# Shaping a minibinder against a DJ-1/PfpI family protein

Our target is a DJ-1/PfpI family protein from an Alphaproteobacteria bacterium.

Target sequence: MNPTPQIALLAASGVSEHEMTAIQRALAAAKLRAHVVSPENGLIHSWGDGTWGHCYPADAKLETSLGSDYDMLILPGGERHVQKLLKNPHTRRFVSAFFTTGKPLAVFAEGAEILKTNELSGDNALILSYEDADALMAAADQMIAHIAANAPAAMAQAA

The site centres on strands carrying Leu43, His45 and Trp52 through Pro57, with Asn41 and Asp59 in loops and Arg80 and Lys84 on a helix.

We start from this 80-residue minibinder: GDEYYYKKFLEFLEIFRKKYGEEAYKFVEFGGEENSERGFYAVLRLVLNNEDDYEDEDEDEEPFRILRLFLREFREFLRQ

Modelled complex:
Amino acid sequence: MNPTPQIALLAASGVSEHEMTAIQRALAAAKLRAHVVSPENGLIHSWGDGTWGHCYPADAKLETSLGSDYDMLILPGGERHVQKLLKNPHTRRFVSAFFTTGKPLAVFAEGAEILKTNELSGDNALILSYEDADALMAAADQMIAHIAANAPAAMAQAA
Amino acid sequence: GDEYYYKKFLEFLEIFRKKYGEEAYKFVEFGGEENSERGFYAVLRLVLNNEDDYEDEDEDEEPFRILRLFLREFREFLRQ
Repeated sequence: MNPTPQIALLAASGVSEHEMTAIQRALAAAKLRAHVVSPENGLIHSWGDGTWGHCYPADAKLETSLGSDYDMLILPGGERHVQKLLKNPHTRRFVSAFFTTGKPLAVFAEGAEILKTNELSGDNALILSYEDADALMAAADQMIAHIAANAPAAMAQAA
Repeated sequence: GDEYYYKKFLEFLEIFRKKYGEEAYKFVEFGGEENSERGFYAVLRLVLNNEDDYEDEDEDEEPFRILRLFLREFREFLRQ
């Protein structure tokens, strides 16, 4: 029984609905799943198209989560979500662990503000931007390629 | 077991949709098939462990208010 890669997705309410949809679809196609880590208790709401979107379960609380337990970090955008994360003192601790260990990150759109504000940078961080839905799908594919290149032993043999 | 609670959850989702309408239901609907099972367990944990005191600085915004309502009414539904 081989372990699958442990992928963290750091999210707070206001996370981009379109990004959550694209990311989770790409992960599912690669037979992967992200463990949603959130400062909020159990459930969060996405934001898209100028309004609140769907509810998403959070699998773990940020304050008690260790970046060292994960093989990769996915950091989506969404301005409200970014501001909530920047106000939480555990965000820097959790995210910085991926730079300390050199583990890969995929960072979408406004999520890059979290790295900039906390003065984090490194070759392990794939910074993704997009201008439309097709580009977002392509960015999610780049995320999958980044996972495969940097955590190959734990990747499922995806088609 | 979990089958009992899951059936009650599905029953309550339909009751909630009928009572409060599609706009309110949107805020308790999970984003995609991958989230349904984990979403159910998150709801169940919050309700059965009395962890549904959902603190958020956006407390008065509609999705958070609707979610609190859903969790409190689901807890009451389970007591019947």

Every structure and outcome here comes from computer prediction, with nothing measured in an assay. We compare each variant with the incumbent, the best design so far.

## E55K and D58Y

We begin in a binder loop, where Glu55 has no steady contact and Asp58 forms a salt bridge with target Lys84. Predicted binding is essentially unchanged, so the starting design stays. Lys55 finds no partner, while Tyr58 rests against target Trp52 and Arg80, perhaps offsetting the lost bridge.

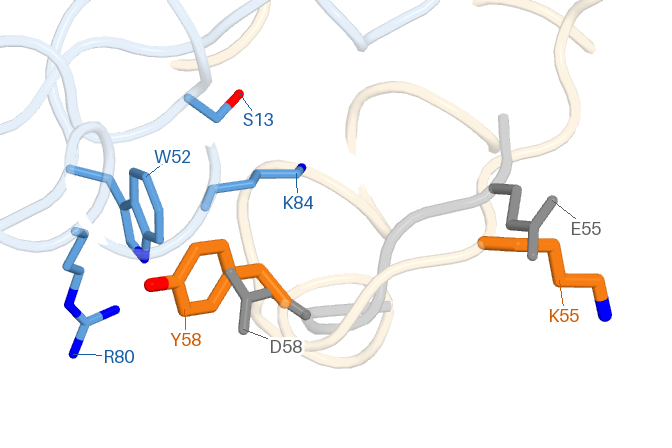
D58Y and E55K near target Trp52, Arg80 and Lys84, with old side chains gray, new ones orange and target residues blue. Throughout, dashed lines are the polar contacts of just the one model drawn; only those that persist from model to model count as bonds in the text.

## G31P

The binder's loop residue Gly31 makes a backbone hydrogen bond with target Cys55. With proline, the design is predicted to bind far more tightly and becomes the incumbent. Pro31 gives up that bond but lies against target His54 and Tyr56. Its ring probably stiffens the loop while supplying nonpolar surface.

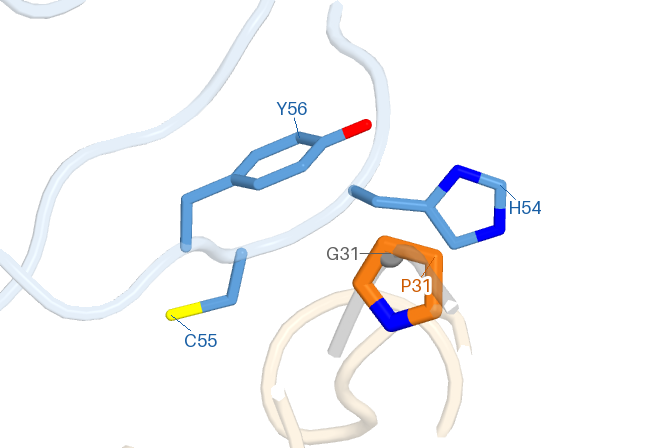
G31P with target His54, Cys55 and Tyr56.

## L46V and E57G

Leu46, in the binder's third helix, touches target Leu43, while its loop residue Glu57 grazes target Lys84 and Lys87. The predicted effect is negative. Val46 only brushes target Asn41, and Gly57 has no steady partner. Either shortening could be responsible.

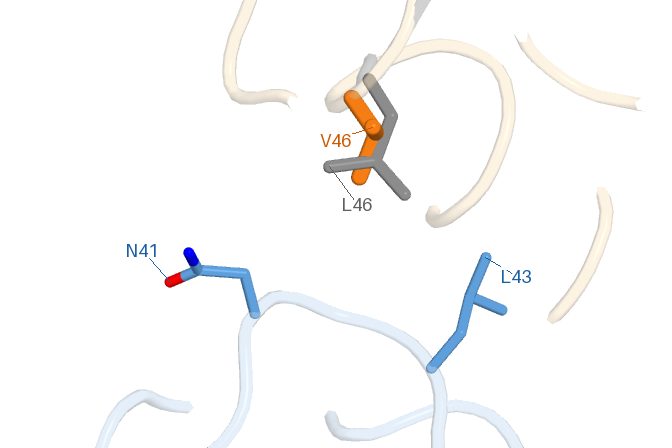
L46V with target Asn41 and Leu43.

## P31H and D52E

Binder Pro31 meets target His54 and Tyr56, and the backbone of binder Asp52 hydrogen-bonds to target Asn41. This variant is predicted to bind much more weakly. His31 retains only His54, and Glu52 loses the bond, so we cannot apportion the cost.

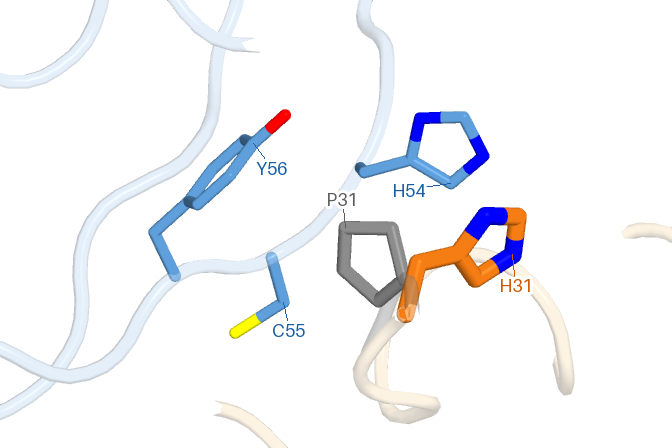
P31H with target His54, Cys55 and Tyr56.

## R38N and E61W

Here two binder salt bridges are in play: Arg38 with target Asp59, and Glu61 with target Arg80. Glu61 also hydrogen-bonds to target Trp52. The predicted effect is strongly negative. Both replacements still touch the target, but all three polar links vanish, and packing alone apparently cannot compensate.

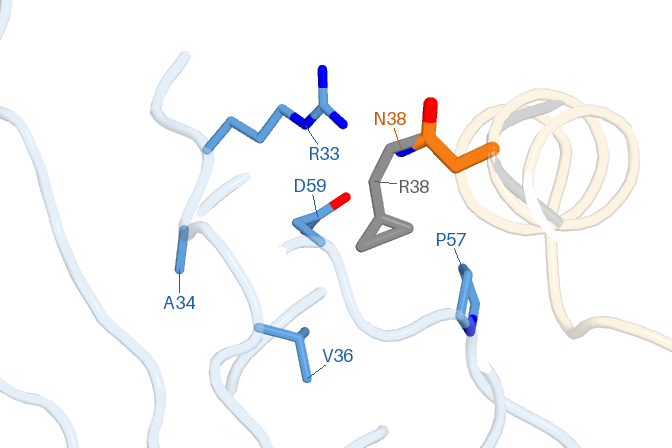
R38N with target Arg33, Pro57 and Asp59.

## F30L and E34P

The binder's Phe30 spans target Leu43, Cys55, Tyr56 and Pro57, while its Glu34 pairs with target Arg33. Predicted binding weakens sharply. Leu30 reaches only Cys55, and Pro34 has no steady contact. The smaller side chain, the lost charge pair or proline's effect on the third helix could each contribute.

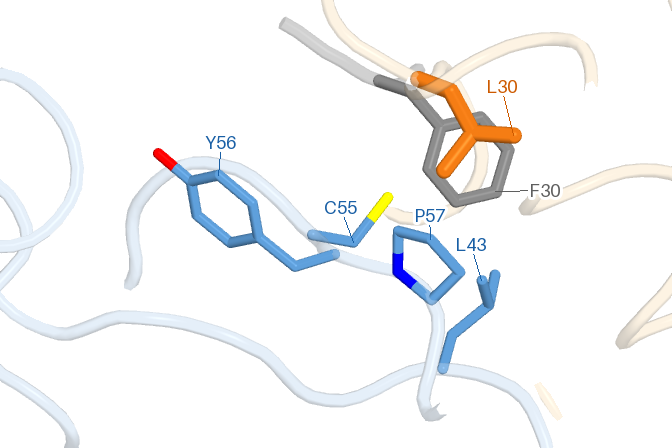
F30L with target Leu43, Cys55, Tyr56 and Pro57.

## F30Y

Now we add just a hydroxyl to binder Phe30, on that same patch. The variant is predicted to bind far more weakly. Tyr30 keeps three partners but loses target Tyr56, and binder Asn35 leaves target Tyr56 and Pro57. This spot seems to fit phenylalanine closely, with little allowance for a polar tip.

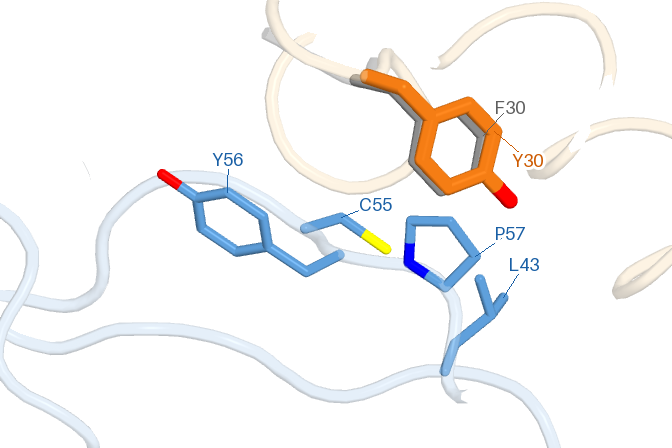
F30Y with target Leu43, Cys55, Tyr56 and Pro57.

## L46V

What about shortening binder Leu46, which contacts target Leu43, on its own? The predicted effect is negative. Val46 merely skims target Asn41 and Gly42. Valine probably lacks the reach, and this substitution could account for the earlier result with E57G.

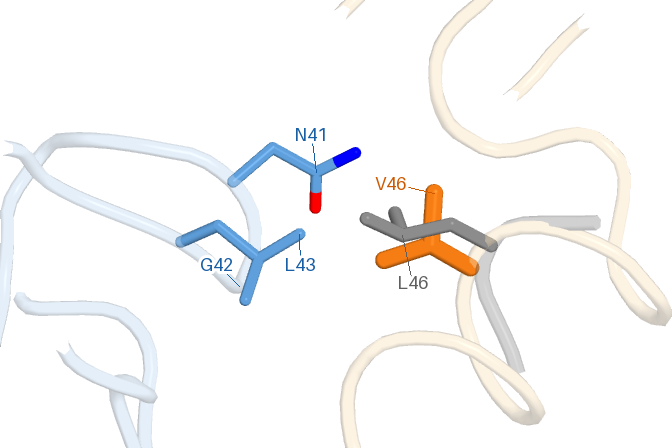
L46V with target Asn41, Gly42 and Leu43.

## G39L

Gly39, in the binder's third helix, has only a glancing contact with target Pro57. Leucine here is predicted to bind much more weakly. It reaches target Leu43, Cys55 and Pro57, but binder Phe30 loses Leu43, and binder Phe27 loses packing against target His45 and Trp52. The newcomer likely crowds out existing contacts.

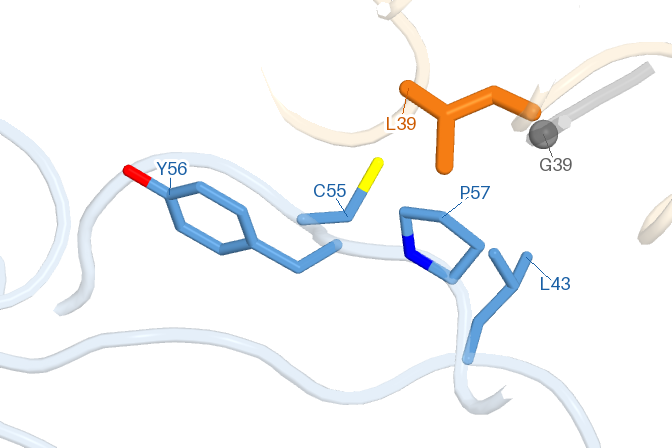
G39L with target Leu43, Cys55, Tyr56 and Pro57.

## V43L and E51T

The binder's Val43 lightly touches the target's Leu43, and binder Glu51 hydrogen-bonds to target Asn41. The predicted effect is large and negative. The new leucine makes fuller contact, but Asn41 loses its bonds to binder positions 45, 51 and 52. That network may matter, though neither substitution is tested alone.

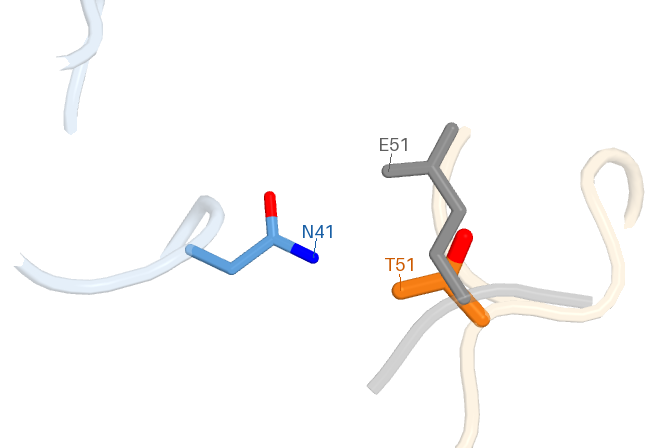
E51T with target Asn41.

## G39W

We return to binder Gly39, beside target Pro57, with tryptophan. Predicted binding is far weaker. Trp39 only grazes target Leu43, Cys55 and Pro57, while binder Phe27 and Phe30 lose the same contacts as with leucine. Apparently there is no room here for bulk.

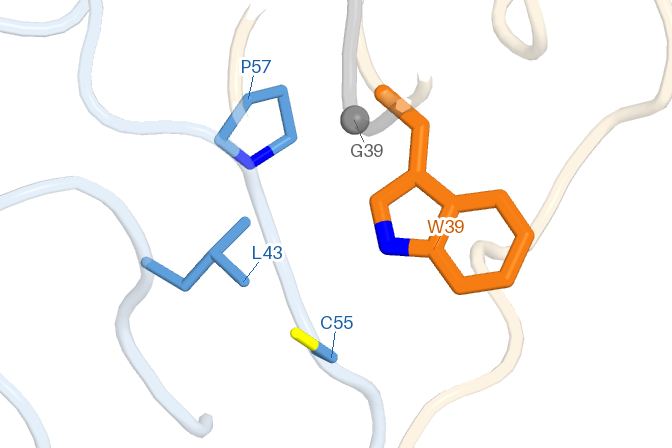
G39W with target Leu43, Cys55 and Pro57.

## N35L

Asn35, in the binder's third helix, hydrogen-bonds to target Gln24 and sits against target Tyr56 and Pro57. The leucine variant is predicted to bind more weakly. It touches all three, but its side chain cannot hydrogen-bond, which is the likely cost.

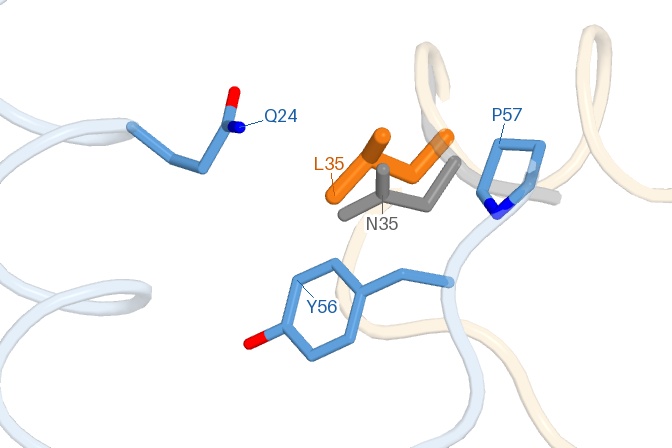
N35L with target Gln24, Tyr56 and Pro57.

## E29Q and D58Y

In the binder's loops, Glu29 brushes target His54 and Cys55, while Asp58 pairs with target Lys84 but lies near the like-charged target Glu40. The predicted effect is positive, and both substitutions enter the incumbent.

Gln29 makes a backbone hydrogen bond with Cys55. Tyr58 lies against target Trp52 and Arg80 and hydrogen-bonds to the Arg80 backbone, while binder Glu55 picks up Lys84. Since D58Y with E55K brought no predicted gain earlier, its value may depend on its neighbours, or Gln29 may supply the benefit.

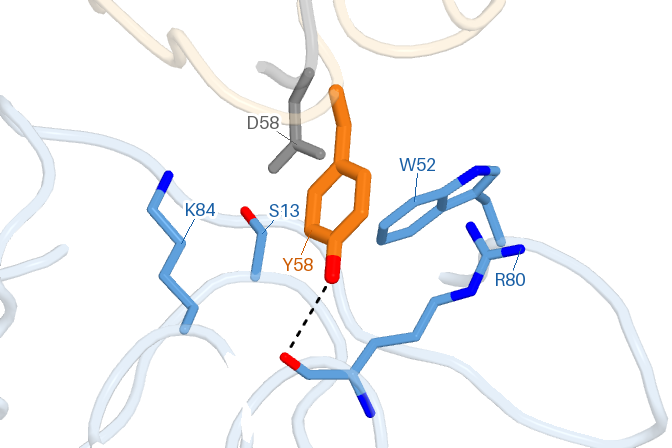
D58Y with target Ser13, Trp52, Arg80 and Lys84.

## E55K and L67E

Binder Glu55 now bridges to target Lys84, close to target Glu40. Leu67, in the binder's fourth helix, covers target Leu43 and His45. The pair is predicted to bind more weakly. Lys55 bridges to Glu40 instead, and Glu67 hydrogen-bonds to His45, but binder Phe27 loses its backbone bond to that histidine. The new polar links apparently do not repay the losses.

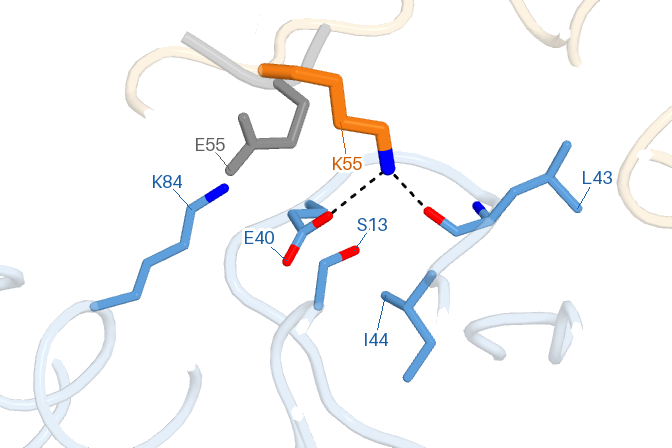
E55K with target Glu40, Leu43 and Lys84.

## P31I

Next, isoleucine replaces binder Pro31, which rests on target His54 and Tyr56. The predicted effect is negative. Like histidine before it, Ile31 keeps only His54. Being nonpolar seems insufficient, and proline's shape and backbone restraint probably count.

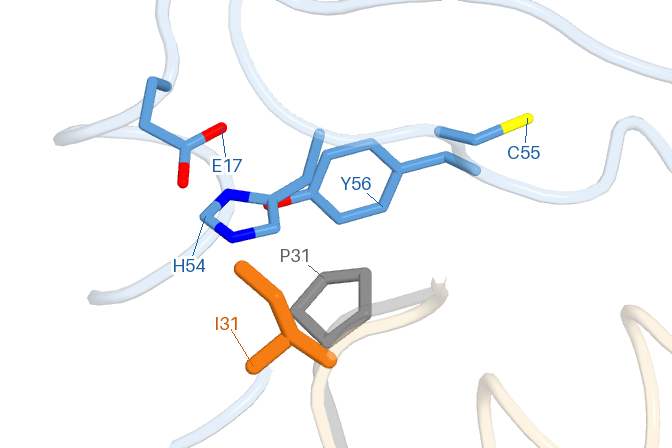
P31I with target His54, Cys55 and Tyr56.

## E61F and L67F

Phenylalanines replace binder Glu61, bonded to target Trp52 and Arg80, and binder Leu67, over target Leu43 and His45. This design is predicted to bind far more weakly. Phe67 additionally reaches target Cys55, and Phe61 meets target Ser13 and Trp52 but forfeits the polar bonds. Both variants with an aromatic residue at 61 fare poorly, implicating the lost glutamate, though each carries a second substitution.

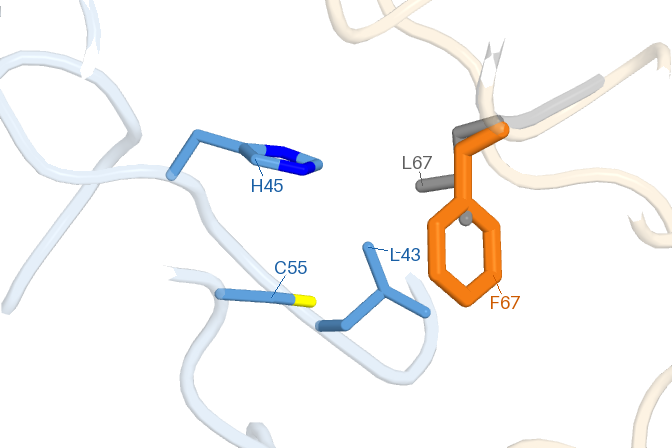
L67F with target Leu43, His45 and Cys55.

## L67E

Now binder Leu67, on target Leu43 and His45, changes alone. Predicted binding weakens. Glu67 again hydrogen-bonds to His45 while binder Phe27 loses its bond there. A charge beside Leu43 is probably unwelcome, and this could explain the earlier pair without involving E55K.

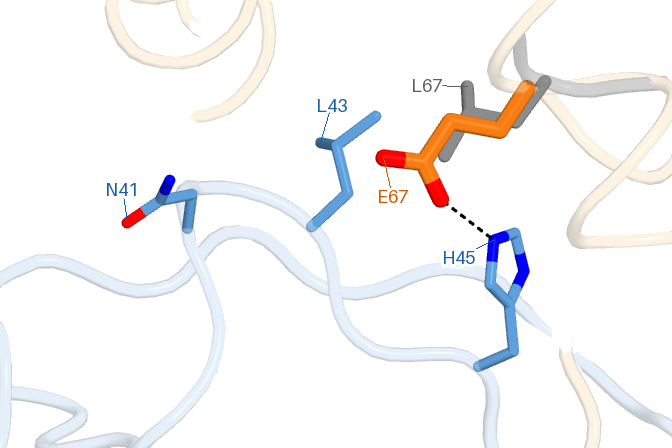
L67E with target Asn41, Leu43 and His45.

## K26M

Lys26, in the binder's second helix, makes only slight contact with target Thr51 and Trp52. With methionine, the predicted effect is negative. Met26 has no steady partner, and binder Glu55 loses its bridge to target Lys84. The local contacts do not readily explain this result.

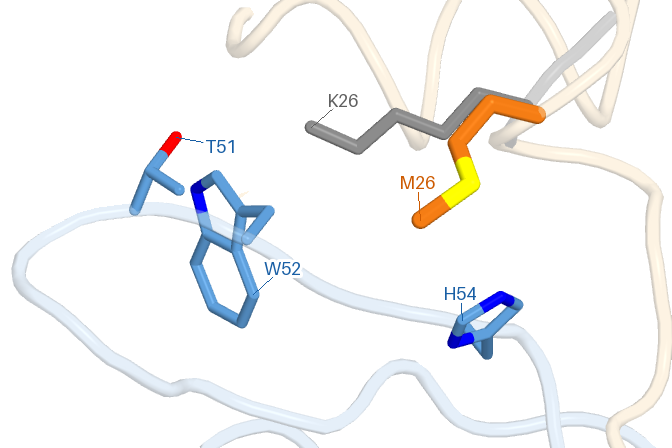
K26M with target Thr51, Trp52 and His54.

## What this target wants

The best design carries E29Q, G31P and D58Y. It is predicted to bind far more tightly than the start, with a confidently modelled interface.

Final sequence: GDEYYYKKFLEFLEIFRKKYGEEAYKFVQFPGEENSERGFYAVLRLVLNNEDDYEDEYEDEEPFRILRLFLREFREFLRQ

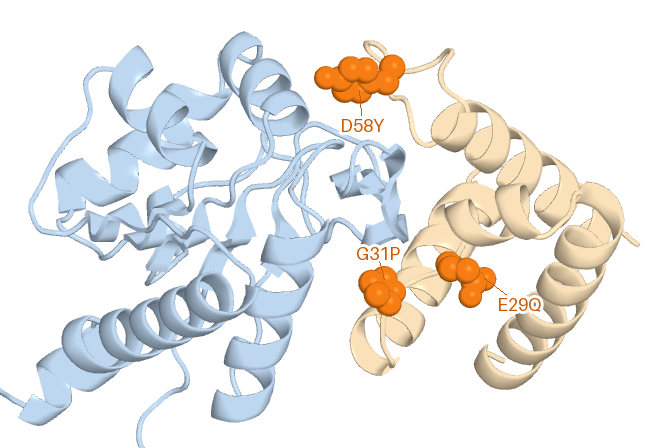
The final complex, with the target pale blue, the binder pale orange and side chains that differ from the start as orange spheres.

The predictions favor a closely fitted nonpolar centre. On the binder, that means Phe30 across target Leu43 and Cys55 through Pro57, Pro31 against target His54 and Tyr56, and leucines at 46 and 67 on target Leu43. Binder Phe27, Pro63 and Phe64 gather around target His45 and Trp52, although they are never varied.

Around that centre, the predictions favor polar partners, most clearly binder Asn35 for target Gln24. Paired substitutions suggest keeping binder Arg38 for target Asp59, binder Glu61 for target Trp52 and Arg80, and the bonds to target Asn41. Binder Gln29 and Tyr58 are supported as a pair.

On the binder, the predictions argue against bulk at 39, a hydroxyl at 30, a shorter side chain at 46, an acid at 67 and methionine for Lys26. An added contact seems worthwhile only when the surrounding fit survives it.